Binder variants against the flagellar biosynthesis repressor FlbT

The target was the flagellar biosynthesis repressor FlbT from Oceanibaculum.

Target sequence: MTDEFKTVPLRPGQKLVVNGVVVRMGPDGQSLELDLKTPVLTEDELMNEDEATTPAKRIYFLLLVMYLDASSFDATYLPFMDRMIELLQATTIKEVRENLRIIMQCVDSGRLHEALQACRALVLFEKEVLSLAESSSGAARAG

Starting minibinder sequence: SREEAEEAIDFVMRAFKPFLDEEEARALRAYLREEGFNPKMDPETAERLRRRIMALFREKAEARR

In silico complex, binder last:
């Protein structure tokens, strides 16, 4: 089912309606323009719930839910805040604290897609830190 | 540091901002300072304080409904 697609040719600037949403081909013919209120993510921005296994990934998943489903905000904000405060108290890394501040600023101003992107940076930073910790542990065992 | 503690408190105050009036916000900030809220506090104490903070938040969120 997910591998069945149809092709709709569009010229630069041309509009079409997809499932009730207006989409416009960008002026360079290589991008799509959507209404600002329409949530949109690329495949690499998605995360399944079972992938949210680290502090940063749990925050990222909750932001995904809030961004993709605005009606879930009230139910999701409490768990989101809980995980944010939990990480704030657990980390000793200033860069992590600064990223958490940026994420909160974005959420506070309603800029949820920007909050997601800020949190993606945190997830990547967390991955790098964990990779370094594994290398150091492996080096200590080898030595 | 004292600056790190104030930054962490500011973070919590920002999260609560939609739910508190000015007097309640001052009271919460004073409470967090009195409890020594900071990113380096003892993990068990930090978890206990976080749970108290979240319990207050749930109470305020329900009161708005």
């Amino acid at each position: 089912m997910t591998d069945e697609f149809k092709t709709v040719p569009l010229r630069p600037g041309q509009k079409l309606v997809v499932n009730g949403v207006v989409v416009r081909m960008g002026p360079d013919g290589q991008s799509l323009e959507l209404d600002l209120k329409t949530p949109v993510l690329t495949e690499d921005e998605l995360m399944n719930e079972d992938e949210a296994t680290t502090p940063a990934k749990r925050i990222y998943f909750l932001l995904l839910v809030m961004y993709l489903d605005a009606s879930s905000f009230d139910a999701t904000y409490l768990p989101f805040m809980d995980r944010m405060i939990e990480l704030l108290q657990a980390t000793t890394i200033k860069e992590v604290r600064e990223n958490l501040r940026i994420i909160m600023q974005c959420v506070d101003s309603g800029r949820l897609h920007e909050a997601l992107q800020a949190c993606r940076a945190l997830v990547l930073f967390e991955k790098e830190v964990l990779s370094l910790a594994e290398s150091s542990s492996g080096a200590a065992r080898a030595g | 540091s004292r600056e790190e503690a104030e930054e962490a408190i500011d973070f919590v105050m920002r999260a609560f901002k939609p739910f508190l009036d000015e007097e309640e916000a001052r009271a919460l900030r004073a409470y967090l300072r009195e409890e020594g809220f900071n990113p380096k506090m003892d993990p068990e104490t930090a978890e206990r304080l976080r749970r108290r903070i979240m319990a207050l938040f749930r109470e305020k969120a329900e009161a708005r409904r």

All structures and outcomes here are computed predictions about the interface, and none was checked by experiment.

Round 1 tested Phe37→Asn in a binder loop, and the edit was predicted to be deleterious. The phenylalanine had rested against target Leu88 and Gln89, and without it the binder could not be placed reliably. A small polar amide was probably a poor cover for the leucine.

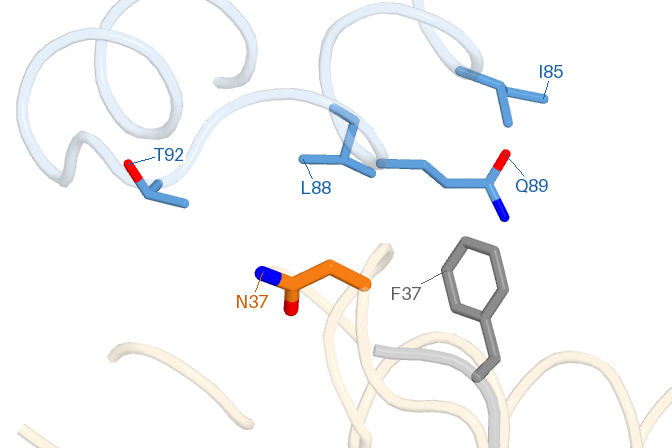
Phe37→Asn laid onto the earlier pose, with the old side chain gray, the new one orange, and target Ile85, Leu88, Gln89 and Thr92 blue. These views use one predicted model apiece and draw its polar contacts as dashes; the text follows the consensus of the predictions, so the two can differ.

In round 2, Met54→Gln in binder helix 3 was predicted to be deleterious. Methionine had lain across target Leu78, Met81 and Asp82, whereas the variant had no dependable binding mode. Glutamine is similar in length, which suggested that this largely nonpolar patch needed a hydrophobic partner.

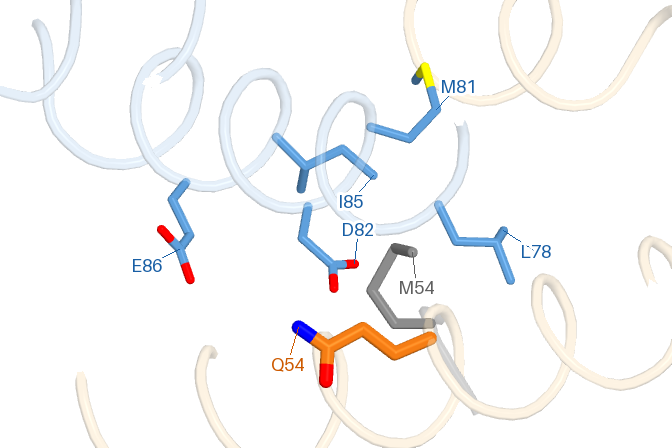
Met54→Gln beside target Leu78, Met81, Asp82, Ile85 and Glu86.

Round 3 made Phe16→Tyr in binder helix 1, with a deleterious predicted effect. Phe16 had no consistent target contact, yet adding a hydroxyl left the binder's placement uncertain. The contacts did not explain this result.

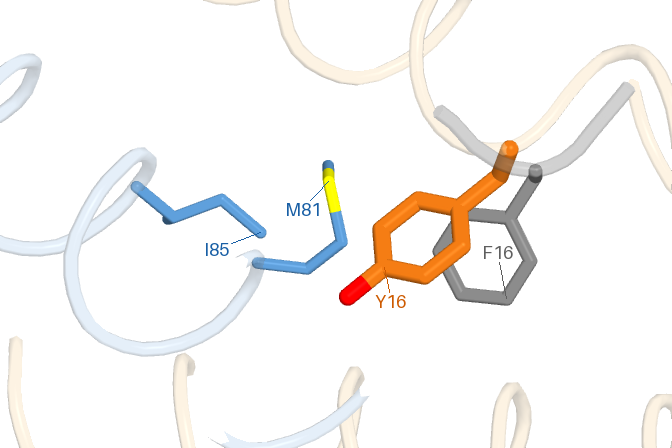
Phe16→Tyr near target Met81 and Ile85.

Phe11→Ile in binder helix 1, the edit in round 4, was predicted to be beneficial. Isoleucine kept the ring's contacts with target Leu88, Leu100, Arg101 and Met104 but no longer reached Met84. Elsewhere, binder Glu4, Ala8 and Phe37 gained packing against target Arg97, Leu88 and Ile85, respectively. The smaller hydrophobic side chain may have let its neighbours settle closer. This variant replaced the start as the working design.

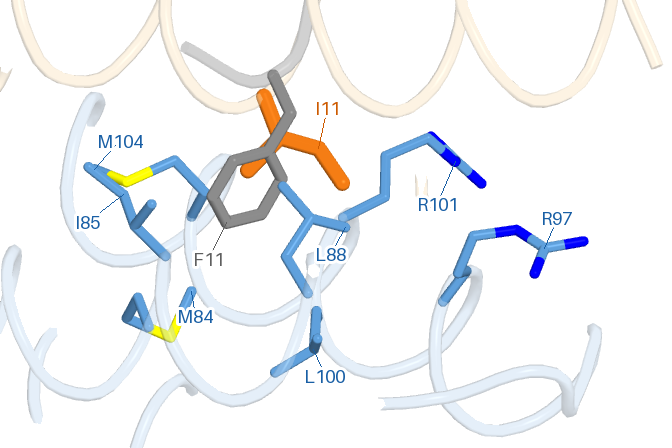
Phe11→Ile among target Met84, Leu88, Leu100, Arg101 and Met104.

Round 5 introduced Arg14→Pro into binder helix 1 and was predicted to be deleterious. Arginine had lain along target Met104, Gln105 and Asp108, forming a salt bridge with the aspartate. Proline only grazed Asp108, and binder Glu4 traded its salt bridge and packing with target Arg97 for a backbone hydrogen bond. Besides removing the charge, proline may have distorted the helix, since it lacks a backbone amide hydrogen.

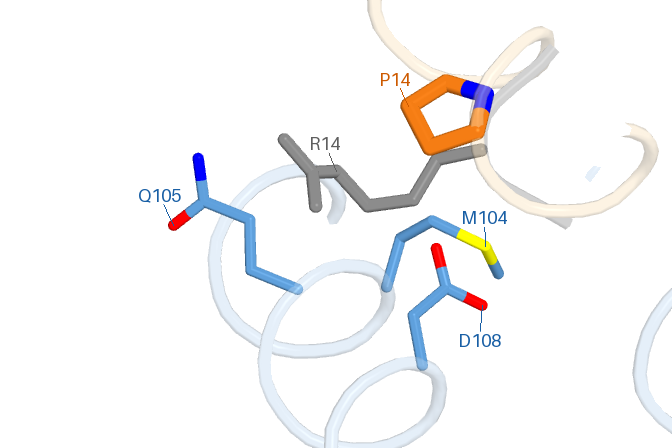
Arg14→Pro opposite target Met104, Gln105 and Asp108.

In round 6, the binder loop edit Lys40→Gly was predicted to be strongly beneficial. Lysine had made no lasting contact, whereas glycine formed backbone-to-backbone hydrogen bonds with target Gln89 and Thr91, where a target helix gives way to a loop. Binder Met41 also gained packing and a main-chain hydrogen bond with Gln89. Glycine allows backbone angles that other residues disfavor, which probably let the loop fit here. Gly40 joined Ile11 in the working design.

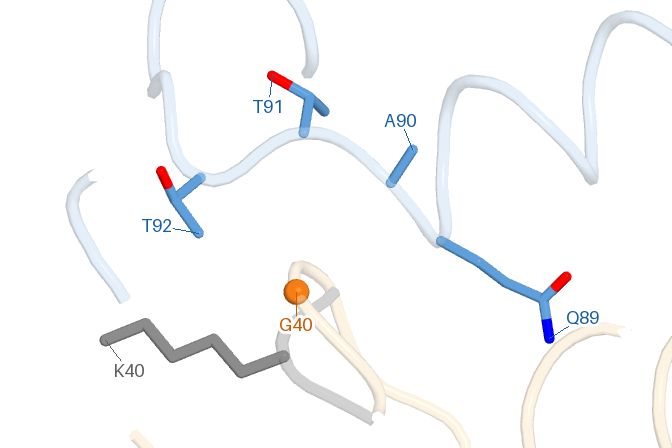
Lys40→Gly next to target Gln89, Ala90, Thr91 and Thr92.

Round 7 tried Arg14→Glu in binder helix 1, which was predicted to be deleterious. Glutamate still touched target Met104 and Asp108, but the salt bridge gave way to neighbouring negative charges that presumably repelled each other. The backbone hydrogen bond from binder Ala15 to target Tyr77 also disappeared.

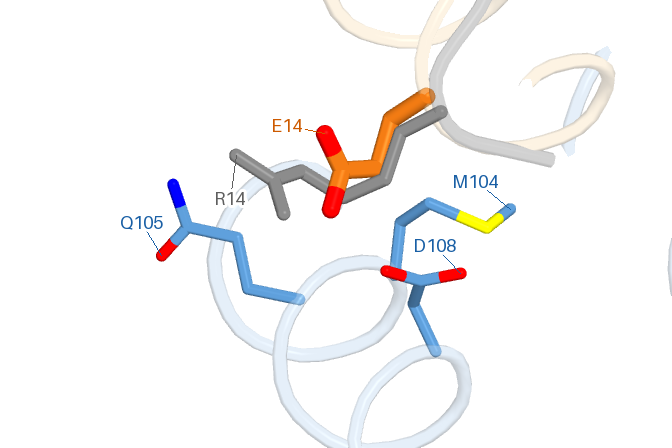
Arg14→Glu with target Met104, Gln105 and Asp108.

At the same position, Arg14→Tyr was predicted to be deleterious in round 8. Tyrosine preserved the packing against target Met104, Gln105 and Asp108 but could not form a salt bridge. Binder Lys17 lost its own bridge to Asp108, and binder Ala15 and Phe19 lost their contacts with target Tyr77. Together with the proline and glutamate variants, this suggested that arginine's positive charge mattered as well as its bulk.

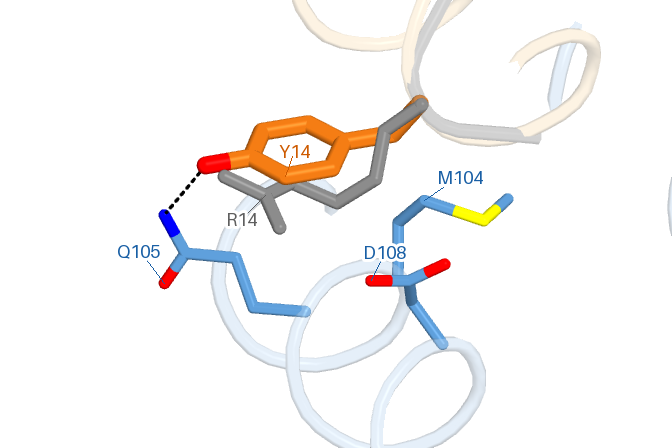
Arg14→Tyr facing target Met104, Gln105 and Asp108.

For Pro39→Gln in the binder loop, round 9 returned a strongly deleterious prediction. Proline had sat against target Arg97, and the variant yielded no trustworthy complex. The rigid ring may have both supplied that contact and shaped the backbone next to Gly40.

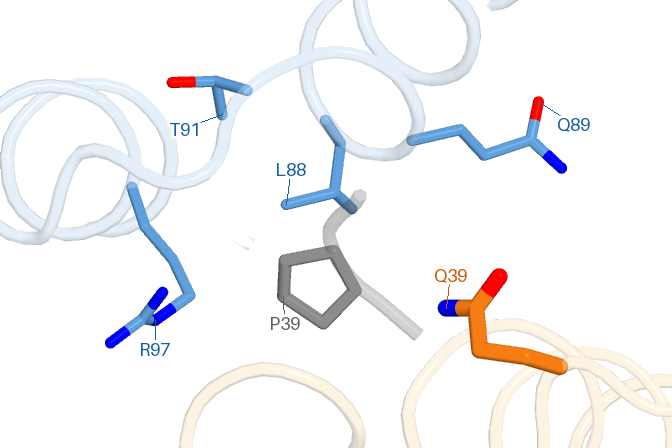
Pro39→Gln overlaid on the earlier pose, near target Leu88, Gln89, Thr91 and Arg97.

Round 10 placed Ala15→Arg in binder helix 1 and was predicted to be strongly deleterious. Alanine had nestled against target Met81 and Met104 while its backbone hydrogen-bonded to Tyr77. With arginine, no reliable arrangement emerged, probably because a long charged side chain could not fit between the methionines.

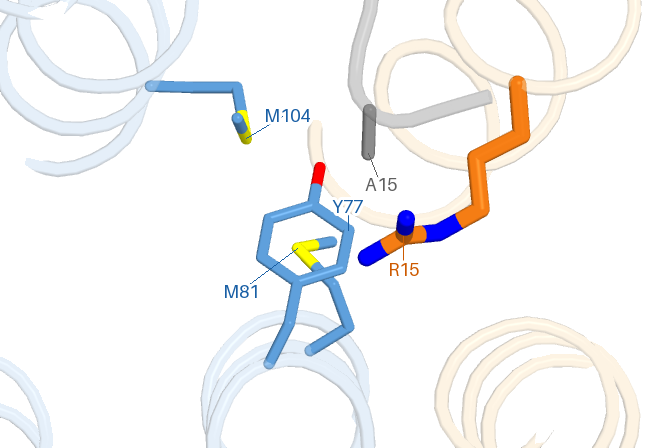
Ala15→Arg superimposed on the earlier pose, with target Tyr77, Met81 and Met104.

Met41→Glu followed in the binder loop in round 11, and its predicted effect was strongly deleterious. Methionine's packing and main-chain hydrogen bond with target Gln89 dwindled to a marginal contact. Glutamate has the same backbone atoms, so the methionine side chain seemed to have helped hold them in position.

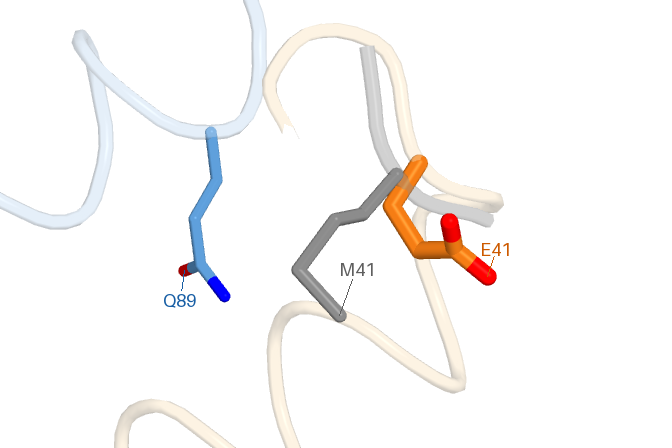
Met41→Glu beside target Gln89.

In round 12, Asn38→Asp in the binder loop was predicted to be deleterious. Asparagine had only brushed target Leu88 and Gln89, and aspartate brushed Gln89 alone. Such faint contacts offered no clear explanation.

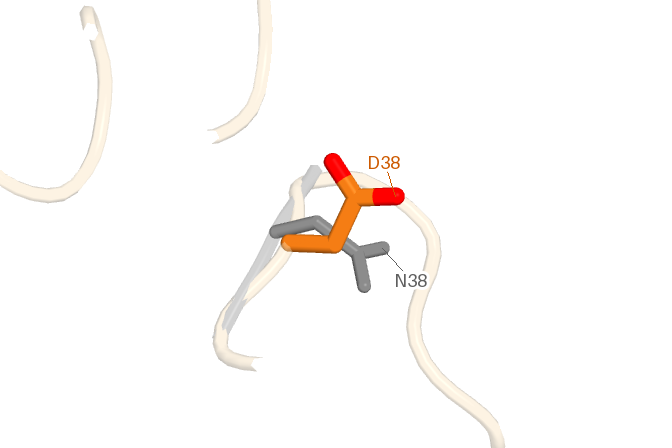
Asn38→Asp, with no target residue close enough to be drawn.

Round 13 examined Ala15→Val in binder helix 1, an edit predicted to be strongly deleterious. Valine retained the contacts with target Tyr77, Met81 and Met104, and binder Phe16 gained one with target Ile85. However, packing was lost between binder Ile11 and target Met104, and between binder Arg14 and target Asp108. As with arginine, size was the likely problem, with even a small branched side chain displacing nearby parts of the helix.

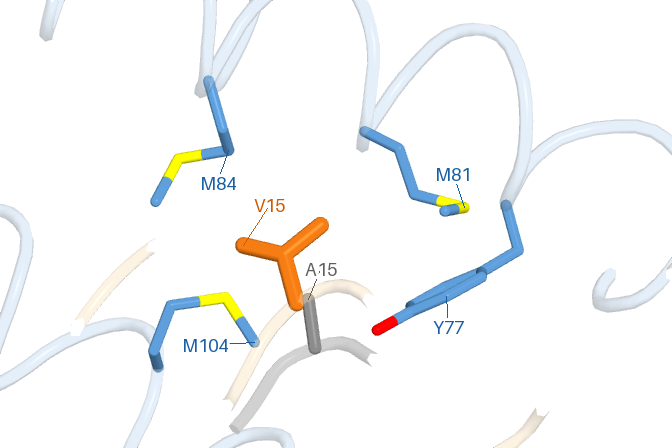
Ala15→Val among target Tyr77, Met81, Met84 and Met104.

The edit in round 14, Ala46→Lys in binder helix 3, was predicted to be strongly deleterious. Lysine kept alanine's packing and hydrogen bond with target Gln89 and added a bond to that residue's backbone, while binder Ile53 reached target Ile85. Against this, binder Gly40 lost its bond to Gln89, and binder Ala15 and Phe19 lost their contacts with target Tyr77. Accommodating the longer side chain may have shifted the binder at the expense of more useful interactions.

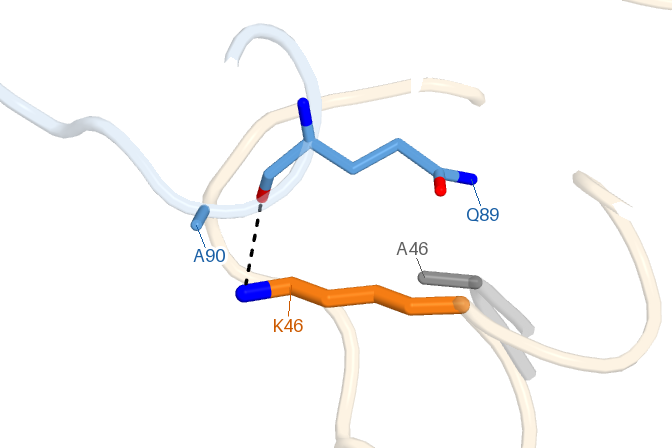
Ala46→Lys near target Gln89 and Ala90.

Round 15 tested Phe57→Ala in binder helix 3, and the edit was predicted to be beneficial. The ring had touched target Tyr77, Leu78 and Met81, while alanine reached only Met81. Binder Phe19, however, gained contacts with Leu78 and Met81, and binder Val12 met target Ile85. Removing one ring apparently made room for another to cover the same patch. Ala57 was carried into the working design.

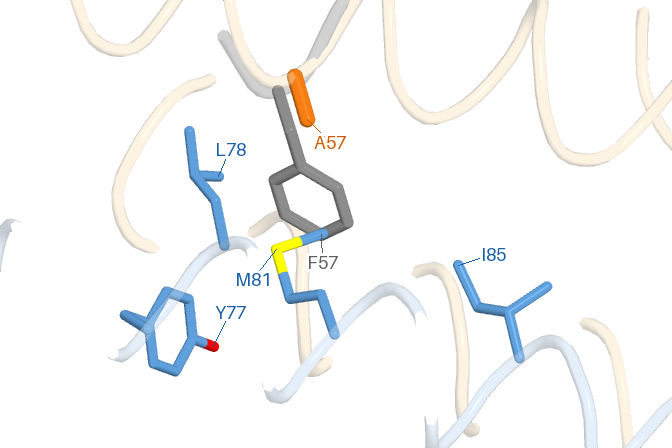
Phe57→Ala opposite target Tyr77, Leu78, Met81 and Ile85.

In round 16, Ala8→Phe in binder helix 1 drew a deleterious prediction. Phenylalanine kept the contact with target Leu88 and extended to Arg97, and binder Pro18 met target Tyr77. Yet Arg97 lost its packing with binder Glu4 and its salt bridge with binder Glu7, while binder Phe37 parted from target Ile85. The ring probably crowded the arginine away from its acidic partners.

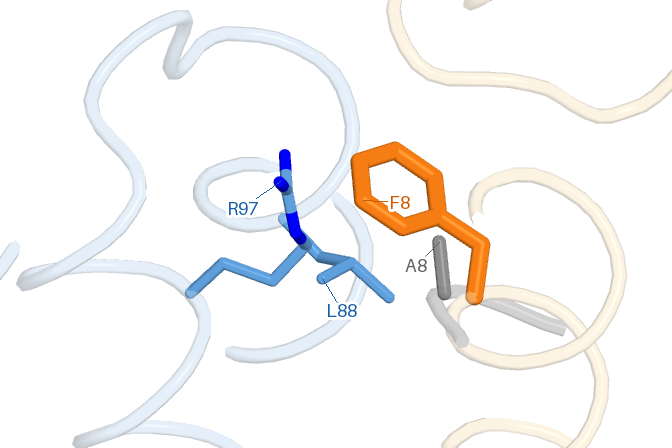
Ala8→Phe beside target Leu88 and Arg97.

Round 17 made Arg50→Ala in binder helix 3, which was predicted to be strongly deleterious. Although close to the like-charged target Arg83, the arginine had formed salt bridges with target Asp82 and Glu86 and lain against Ile85 and Glu86. The variant could not be positioned with confidence, plausibly because alanine supplied neither the charge nor the reach.

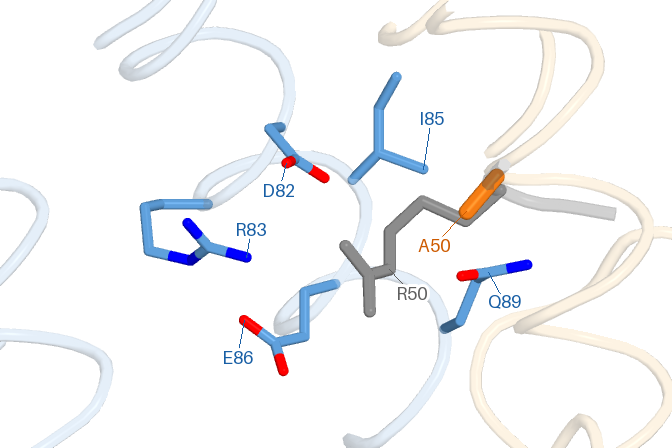
Arg50→Ala laid onto the earlier pose, with target Asp82, Arg83, Ile85, Glu86 and Gln89.

The best design overall was the working design from round 15, carrying Phe11→Ile, Lys40→Gly and Phe57→Ala. Its interface was modelled with confidence and predicted to be far better than that of the start.

Final sequence: SREEAEEAIDIVMRAFKPFLDEEEARALRAYLREEGFNPGMDPETAERLRRRIMALAREKAEARR

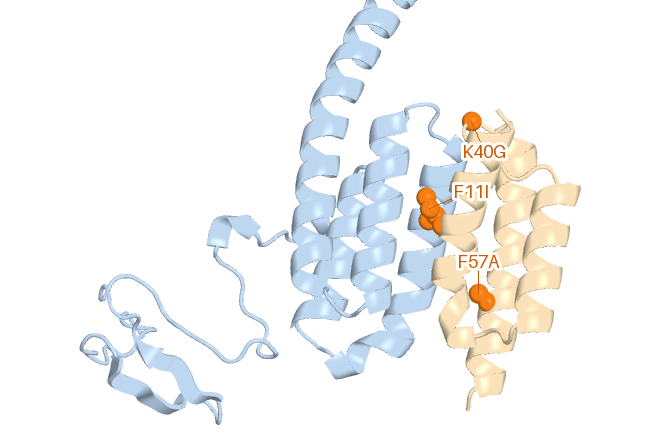
The whole final complex, with the target pale blue, the binder pale orange and the side chains that differ from the start as orange spheres.

Overall, the predictions favored a binder that covered FlbT's nonpolar helical surface, including Tyr77, Leu78, Met81, Ile85, Leu88 and Met104, with hydrophobic side chains of suitable size. On the binder, these were isoleucine at 11, phenylalanine at 19 and 37, and methionine at 54, with alanine preferred at 8, 15 and 57. Complementary charges bordered this surface: binder Arg14 and Lys17 paired with target Asp108, binder Arg50 with target Asp82 and Glu86, and binder Glu4 and Glu7 with target Arg97. Of these charged binder residues, only the arginines were tested directly.

Near target Gln89 and Thr91, the predictions favored backbone pairing through a binder loop containing Pro39, Gly40 and Met41, with a small Ala46 nearby. They disfavored polar replacements at binder positions 37 and 54, acidic ones at 38 and 41, tyrosine at 16, glutamine at 39, and removal of the arginine at 14 or 50. They also disfavored the larger side chains tried at 8, 15 and 46, where any added contact came at the cost of others.